Fitting an antibody to the helices and loop of ZapA

A surface that mixes hydrocarbon, charge and exposed backbone asks a binder to cover nonpolar groups without stranding polar ones away from water. The bacterial cell division protein ZapA, here from Pseudomonadota, poses this problem at a site made of helices and a short loop. Structures and outcomes alike are computed rather than measured, each mutation's effect being inferred from how a structure prediction rates the interface.

The target sequence is: MEVKILDKEYLVACPHEAQDGLRKAAMHLDHKMREIRESGKVFGTEKIAVMAALNLTYELIEQSLSSSDTQKYVTEMNDKLDTILSNIK

The starting antibody Fv is: VH: EVQLVESGGGLVQPGGSLRLSCVASGFTVSDDMMNWVRQAPGKGLEWLSYIDGDGGYTYYADSVKGRFTISRDNAKNSMYLQMNSLRAEDTAVYYCVRAKFKIYGPGFVYPADSWGQGTLVTVSS VL: DIVMTQSPLSLPVTPGEPASISCRSSQSLLLLGLQLLDWYLQKPGQSPQLLIYLASNRASGVPDRFSGSGSGTDFTLKISRVEAEDVGVYYCMQNRKYNTFGQGTRLEIK

The predicted pose of the binder on its target:
């Protein structure tokens, strides 16, 4: 199955019953990555992808945790991610 | 703590060239977006140009595109603006500005939290 | 291109009274759940300084009498009790797509 994200095609193996879910996920990721690129401040597919992944991970964790737990976890992730992103140019 | 010091301003004739410098202290510029902002006398602010941490990507306002070039030398903790084909309307105070990357909740921001004192460029006959 | 419009452009205020400055953008400033609108103050003879980022977050050292609000295309900066040191020009700036300042609002003590 092929999906298109930020104008690139990816071949992904998946069961037939998962194909609709994968297609929706690829569309959602593509939209977020395009929004980040549109800002004019994040360059390169790798950096855009890392920032999109952070956003999606934050949303996932927020659904699973209380507001105070979410704030603690986000603070910890921000500290680690600042280090990672300072190394991606 | 964090300081940005601009230099290289002065009086220049139309059509001339000038090179502005910004030296940073109290932080390592290689991680931050660095920017030039200008303000004509008695006028508002214009975000002129910026450059990313490793210098691979740049932005220019339409008013200066093709005439100005932003660059950085991370080993010297410095940023530059080469200004060519200067016009009277380029007369302004030029500020060096740091925008530090920051993760905030589900996204990110580049707050412009450090500004230099500015250097005056006057373009006149 | 995103156009930023401030109102009023001139704001005389009696000391101790509140002030409110409006900023409107030609397009939504929402990105990844954040409102990408900042406020700056340029005091007389000084460089601009950041007051508010992400529409509502005060920068370090900014007194709590300053507050920001708004979303989408409409944003407001409020000063609950204006002091003499608040005199200057206030700029909103969008950073959703590149960076664009509003025209500025000159706050003066009357």
């Amino acid at each position: 199955m092929e999906v298109k994200i930020l104008d690139k095609e990816y071949l992904v193996a998946c069961p037939h019953e998962a194909q609709d879910g994968l297609r929706k996920a690829a569309m959602h990721l593509d939209h977020k990555m395009r929004e980040i690129r549109e800002s004019g401040k994040v360059f390169g597919t790798e950096k855009i992808a890392v920032m999109a992944a952070l956003n999606l991970t934050y949303e996932l964790i927020e659904q699973s945790l209380s507001s105070s737990d979410t704030q603690k976890y986000v603070t910890e992730m921000n500290d680690k991610l600042d280090t990672i992103l300072s190394n991606i140019k | 703590e964090v300081q940005l010091v601009e230099s290289g301003g002065g009086l220049v004739q139309p059509g001339g060239s000038l090179r502005l410098s910004c030296v940073a202290s109290g932080f390592t510029v290689s991680d931050d977006m660095m920017n030039w902002v200008r303000q004509a006398p008695g006028k508002g602010l214009e975000w002129l140009s910026y450059i990313d941490g490793d210098g691979g990507y740049t932005y220019y306002a339409d008013s200066v595109k093709g005439r100005f070039t932003i660059s950085r030398d991370n080993a010297k903790n410095s940023m530059y603006l080469q200004m060519n084909s200067l016009r009277a309307e380029d007369t302004a105070v030029y500020y060096c500005v740091r925008a530090k990357f920051k993760i905030y909740g589900p996204g990110f921001v580049y707050p412009a939290d450090s500004w230099g004192q500015g250097t005056l460029v006057t373009v006149s006959s | 291109d995103i156009v930023m419009t401030q109102s009023p452009l001139s704001l005389p205020v009696t000391p101790g009274e509140p002030a409110s400055i409006s900023c409107r953008s030609s397009q939504s400033l929402l990105l990844l759940g954040l409102q990408l609108l900042d406020w700056y103050l340029q005091k007389p003879g000084q460089s601009p300084q950041l007051l508010i980022y992400l529409a509502s977050n005060r920068a370090s050292g900014v007194p709590d009498r300053f507050s920001g609000s708004g979303s989408g295309t409409d944003f407001t900066l409020k000063i609950s009790r204006v002091e003499a040191e608040d005199v200057g020009v206030y700029y909103c700036m969008q950073n959703r797509k590149y960076n664009t300042f509003g025209q500025g609002t000159r706050l003066e003590i009357k």

Numbering runs sequentially along each chain. H: and L: mark the heavy and light chains, and unprefixed residues belong to ZapA. At the start, CDR-H3 lies against Ile36, Val42, Met51, Leu54, Tyr58, Leu81 and Leu85. CDR-L1 meets Glu35, Ile36 and Asn55, while CDR-L3 hydrogen-bonds to Ser39 and Lys41 and pairs L:Arg96 with Glu38. Each mutant is built from and compared with the best design so far, the incumbent.

The first mutant combines H:F108W and L:L36H. H:Phe108 packs against Ile36, Val42 and Met51, whereas L:Leu36 has no lasting target contact. The pair outperforms the start in silico and becomes the incumbent. Tryptophan keeps those neighbors and adds Ser39 and Lys41, H:Tyr50 gains Phe43, and L:His36 stays off the target. The broader indole plausibly spans helix and loop better, although its effect is not isolated.

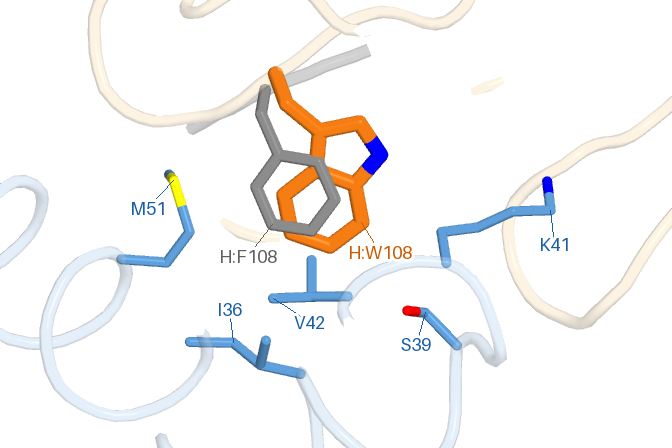
H:F108W beside Ile36, Ser39, Lys41, Val42 and Met51, with the old side chain gray, the new one orange and target residues blue. Dashes in these pictures mark polar contacts in a single prediction; the text follows the consensus of the predictions, so the two can differ.

L:R96N and L:Y98V alter CDR-L3. In the incumbent, L:Arg96 forms its salt bridge with Glu35, and L:Tyr98 rests on Gly40 while its backbone hydrogen-bonds to Ser39 and Lys41. This mutant is a poorer predicted binder. Asparagine only grazes Ser39, and valine keeps the backbone bonds but leaves Gly40. H:Tyr50 also loses Phe43. A new salt bridge from L:Lys97 to Glu38 apparently fails to compensate.

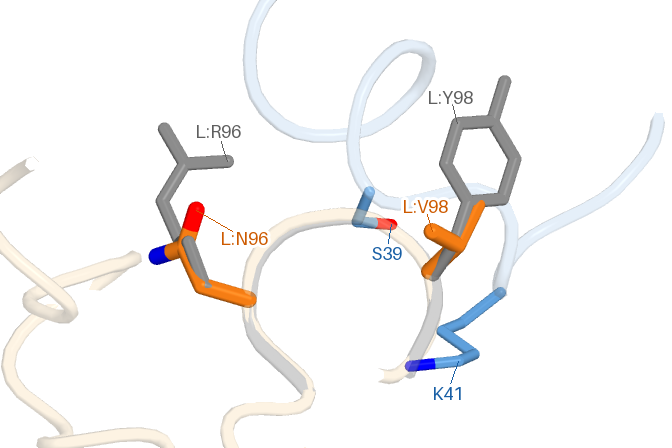
L:Y98V and L:R96N near Ser39 and Lys41, with the old binder laid onto the new pose.

H:F101G removes a ring that brushes Val42 and Met51, and L:N99E replaces an amide hydrogen-bonded to Lys41. Together they are predicted to be strongly deleterious, and no reliable pose emerges. Glutamate might seem a natural partner for lysine, but a charge costs more to desolvate than an amide. Glycine could equally be at fault by loosening CDR-H3.

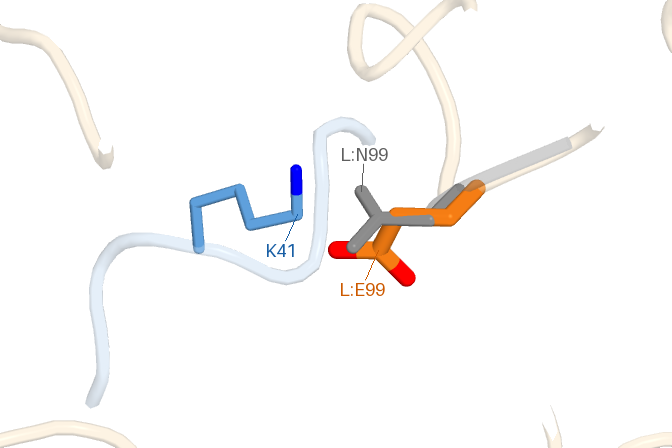
L:N99E near Lys41, with the mutant laid onto the earlier design's pose.

Next come H:Y57H, at a tyrosine lying against Phe43, and L:L32E, at a leucine touching Lys32, Ile36 and Asn55. The mutant underperforms badly in silico and cannot be placed with confidence. A carboxylate pressed against Ile36 is a likely liability despite the nearby lysine, though the smaller ring at H:57 may contribute.

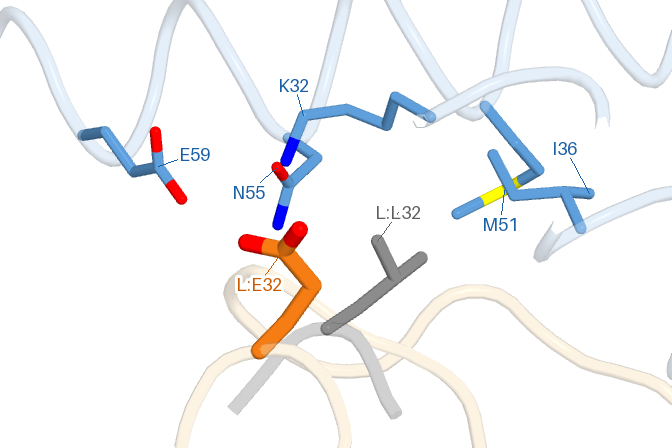
L:L32E among Lys32, Ile36, Met51, Asn55 and Glu59, with the mutant laid onto the earlier design's pose.

H:G105T adds a side chain where glycine scarcely reaches Tyr58, and L:Y98L replaces the ring over Gly40. The combination is predicted to destabilize the complex greatly. Threonine packs against Tyr58, and leucine preserves the backbone bonds while giving up Gly40. These modest differences do not explain so large a decline.

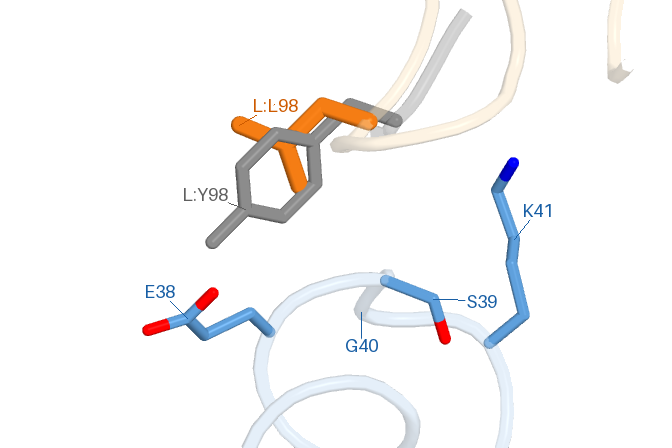
L:Y98L beside Glu38, Ser39, Gly40 and Lys41.

H:G105T is then paired with L:R96N, changing the glycine near Tyr58 and the arginine that meets Glu35. The result is a much poorer predicted binder. Threonine again contacts Tyr58, and asparagine forfeits the salt bridge. Suspicion falls on the threonine common to both mutants, whose branching next to the backbone could strain the loop, but it is never tested alone.

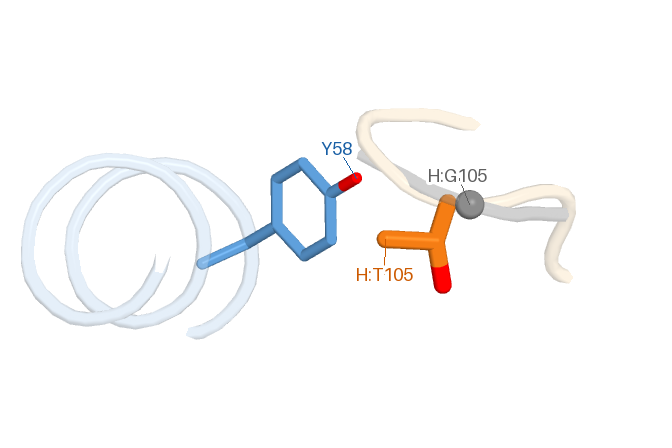
H:G105T next to Tyr58.

H:G107P changes a glycine in faint contact with Met51, while L:Y98F removes the hydroxyl from the tyrosine on Gly40. The pair is predicted to be highly deleterious and yields no dependable pose. Proline is the more drastic change, since it would restrict the backbone directly after H:Pro106, but a role for the hydroxyl cannot be excluded.

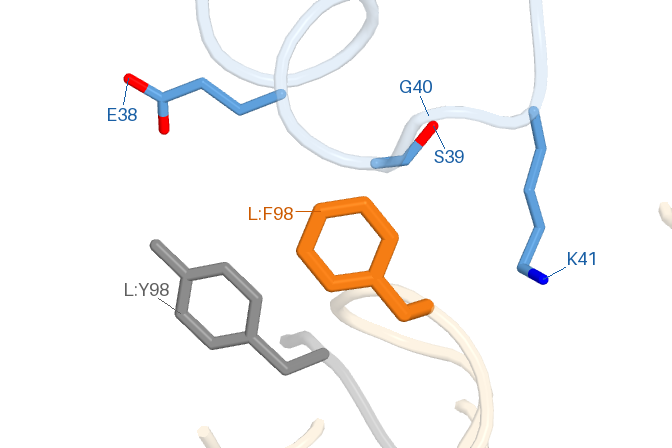
L:Y98F beside Glu38, Ser39, Gly40 and Lys41.

H:G107D alters the same glycine near Met51, and L:L32F enlarges the leucine against Lys32, Ile36 and Asn55. This mutant underperforms the incumbent in silico. Both new residues keep their predecessors' contacts. Elsewhere H:Phe101 gains Val42, but H:Trp108 loses it, and H:Tyr50 no longer packs on Lys41 or Phe43. The added bulk may shift the antibody against the target loop.

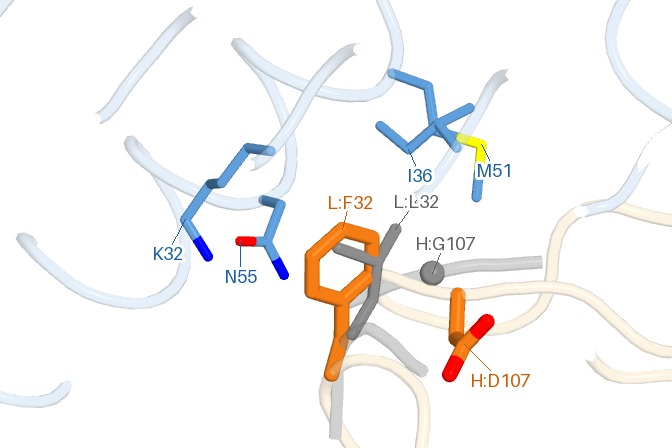
L:L32F and H:G107D with Lys32, Ile36, Met51 and Asn55.

H:D54E lengthens an aspartate with no persistent target contact, and H:G105L replaces the glycine at the edge of Tyr58. The mutant is a better predicted binder, and both mutations are carried forward. H:Glu54 remains uninvolved, while H:Leu105 packs against Leu54 and Tyr58 and hydrogen-bonds through its backbone to Asn78. Leucine is thus the likelier contributor: it branches farther out than threonine and can reach more nonpolar surface.

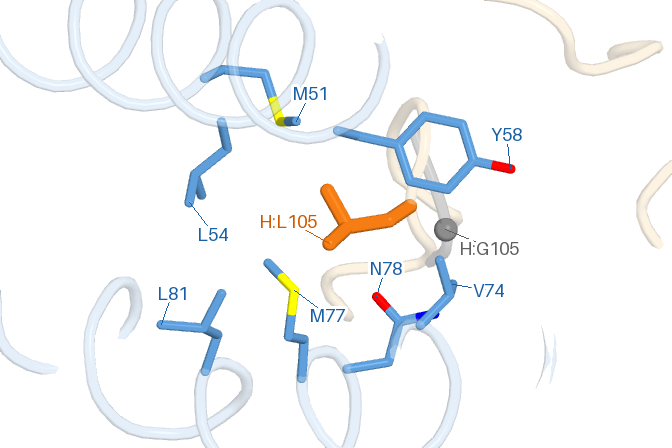
H:G105L among Met51, Leu54, Tyr58, Val74, Met77, Asn78 and Leu81, with the old binder laid onto the new pose.

H:W108D replaces the indole spanning Ile36, Ser39, Lys41, Val42 and Met51. With it comes L:L32R, at a leucine that now touches Met51 as well as Lys32, Ile36 and Asn55. The pair is predicted to destabilize the complex severely, leaving no credible pose. Both mutations bring charge to the same hydrophobic patch, and arginine may also repel Lys32.

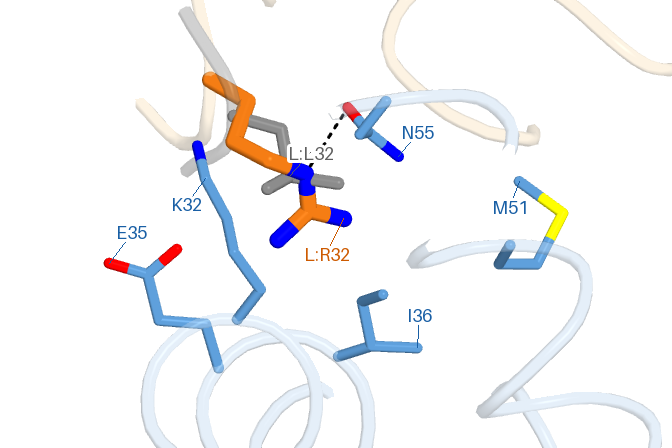
L:L32R with Lys32, Glu35, Ile36, Met51 and Asn55.

H:D31Y changes a residue without steady target contact, and L:L32Y revisits the leucine against Ile36 and Met51. The mutant is a far poorer predicted binder whose placement is uncertain. Glutamate, phenylalanine, arginine and tyrosine at L:32 all appear in losing mutants, suggesting a preference for a compact aliphatic group, though each comes with a second mutation.

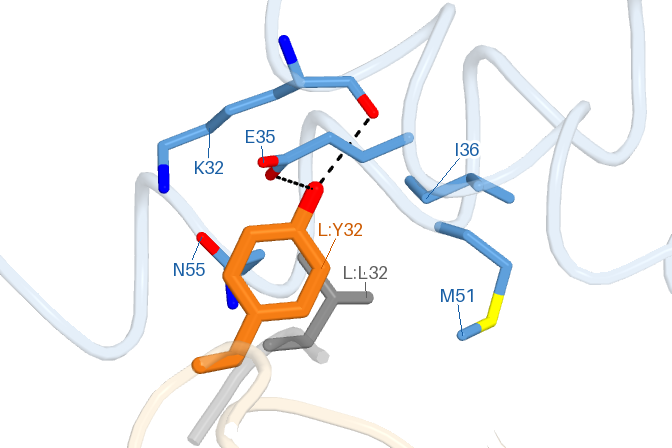
L:L32Y with Lys32, Glu35, Ile36, Met51 and Asn55.

H:L105D exchanges the leucine on Leu54 and Tyr58 for an acid, while L:L31F enlarges a leucine resting on Glu35. In silico the mutant underperforms by a wide margin, without a trustworthy pose. Aspartate branches much as leucine does, but would bring charge to nonpolar surface. The phenylalanine's share is unknown.

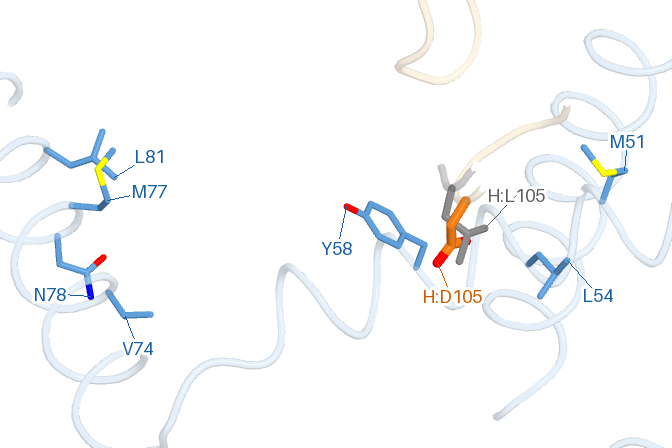
H:L105D among Met51, Leu54, Tyr58, Val74, Met77, Asn78 and Leu81.

H:W108F restores the original ring in place of the indole between Ile36 and the target loop, and L:Y98G strips away the side chain over Gly40. The combination is predicted to be deleterious. Phenylalanine retains Lys41, Val42 and Met51 but misses Ile36 and Ser39. Glycine, like valine and leucine before it, keeps the backbone bonds and loses Gly40. Reduced packing at either position could account for the decline.

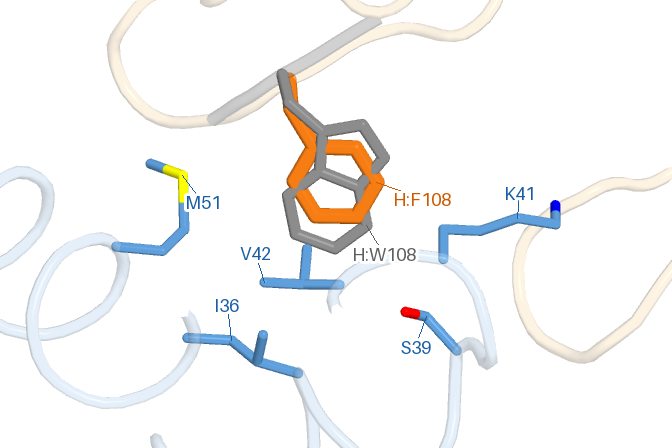
H:W108F beside Ile36, Ser39, Lys41, Val42 and Met51.

H:Y50H changes a tyrosine that hydrogen-bonds to the Gly40 backbone and packs on Lys41 and Phe43. Its partner, H:L105W, enlarges the leucine on Leu54 and Tyr58. This is a much poorer predicted binder, with no well-defined pose. Histidine may be too short to make the hydrogen bond, and tryptophan may be too large for the space leucine fills.

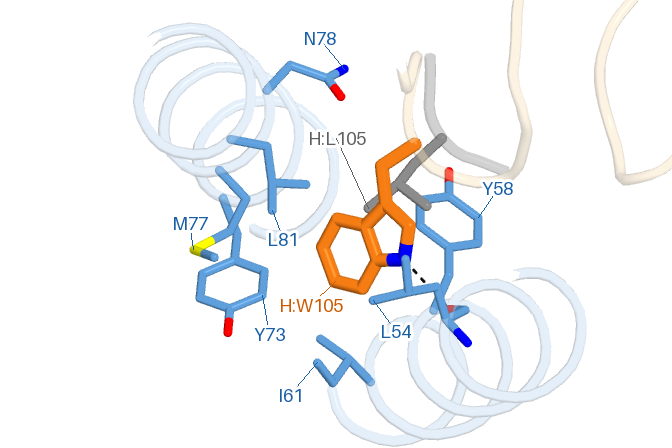
H:L105W among Leu54, Tyr58, Ile61, Tyr73, Met77, Asn78 and Leu81.

H:Y57E, made alone, replaces the tyrosine against Phe43. It is predicted to destabilize the complex. Glutamate still touches Phe43, and H:Lys102 gains contact with Asp82, but an acid is probably a weaker partner for a phenyl ring than another aromatic is.

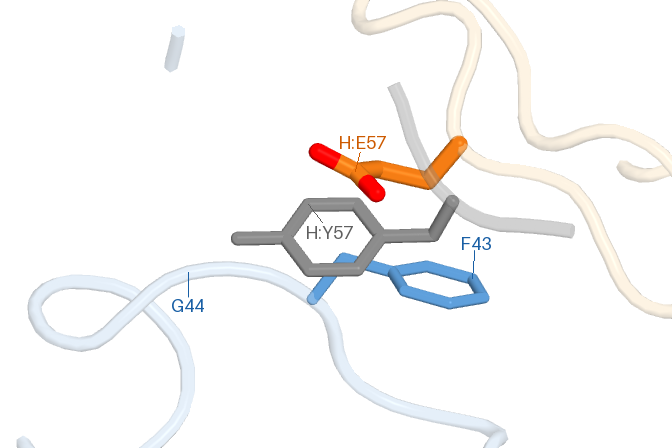
H:Y57E near Phe43 and Gly44.

L:N95Y changes an asparagine whose backbone hydrogen-bonds to Lys41. The mutant underperforms in silico. The bond survives and tyrosine adds no target contact, so the contacts leave the loss unexplained. The ring may crowd neighboring antibody residues.

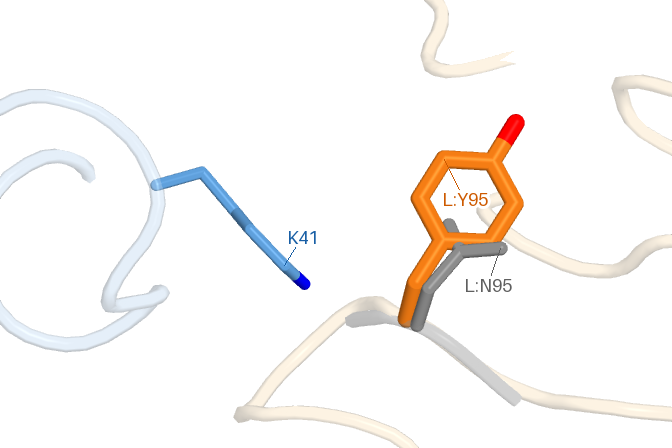
L:N95Y near Lys41.

H:Y110V shortens a residue that packs on Lys41 and hydrogen-bonds to its backbone. The mutation is predicted to be beneficial and joins the incumbent. Valine gives up the hydrogen bond but keeps the packing, and H:Phe101 now reaches Lys41 too. The smaller side chain may let CDR-H3 settle more closely around the lysine.

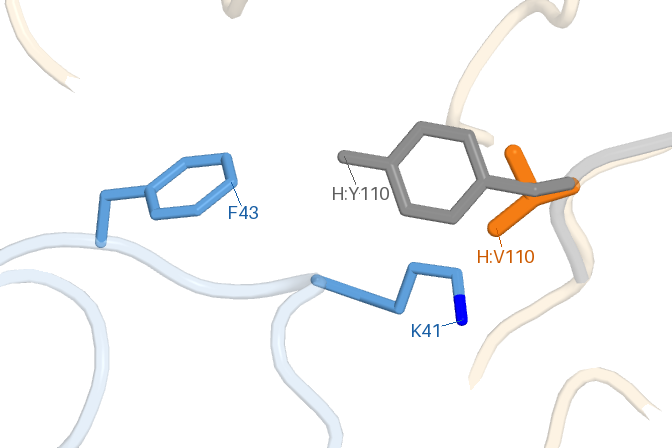
H:Y110V near Lys41 and Phe43.

This mutant is the best overall, carrying H:D54E, H:G105L, H:F108W, H:Y110V and L:L36H. It is a far better predicted binder than the start, although its modelled interface is only moderately confident.

Its sequence is: VH: EVQLVESGGGLVQPGGSLRLSCVASGFTVSDDMMNWVRQAPGKGLEWLSYIDGEGGYTYYADSVKGRFTISRDNAKNSMYLQMNSLRAEDTAVYYCVRAKFKIYLPGWVVPADSWGQGTLVTVSS VL: DIVMTQSPLSLPVTPGEPASISCRSSQSLLLLGLQHLDWYLQKPGQSPQLLIYLASNRASGVPDRFSGSGSGTDFTLKISRVEAEDVGVYYCMQNRKYNTFGQGTRLEIK

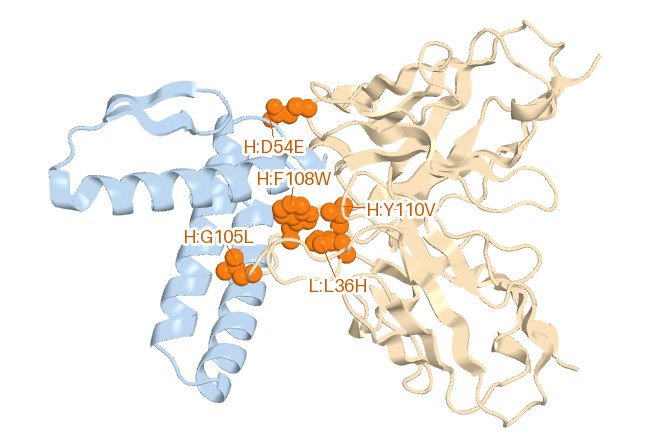
The final complex, with ZapA pale blue, the antibody pale orange and side chains that differ from the start as orange spheres.

On the helices, the predictions favor hydrophobic side chains matched to the available space. Tryptophan at H:108 and leucine at L:32 cover Ile36 and Met51, while leucine at H:105 meets Leu54, Tyr58 and Met77, flanked by H:Ile103 and H:Pro106. Around the target loop, they favor tyrosines at H:50, H:57 and L:98 against Gly40 and Phe43. Lys41 is best served by packing from H:Phe101 and the small H:Val110, with hydrogen bonds from L:Asn95, L:Tyr98 and L:Asn99. Arginine at L:96 complements Glu35.

The predictions discourage charge at H:57, H:105, H:108 and L:32, aromatic bulk at L:32, L:95 and H:105, threonine at H:105, and replacement of H:Gly107. Most of these preferences rest on paired mutations, so they are less certain than those at H:57, L:95 and H:110, each of which is tested alone.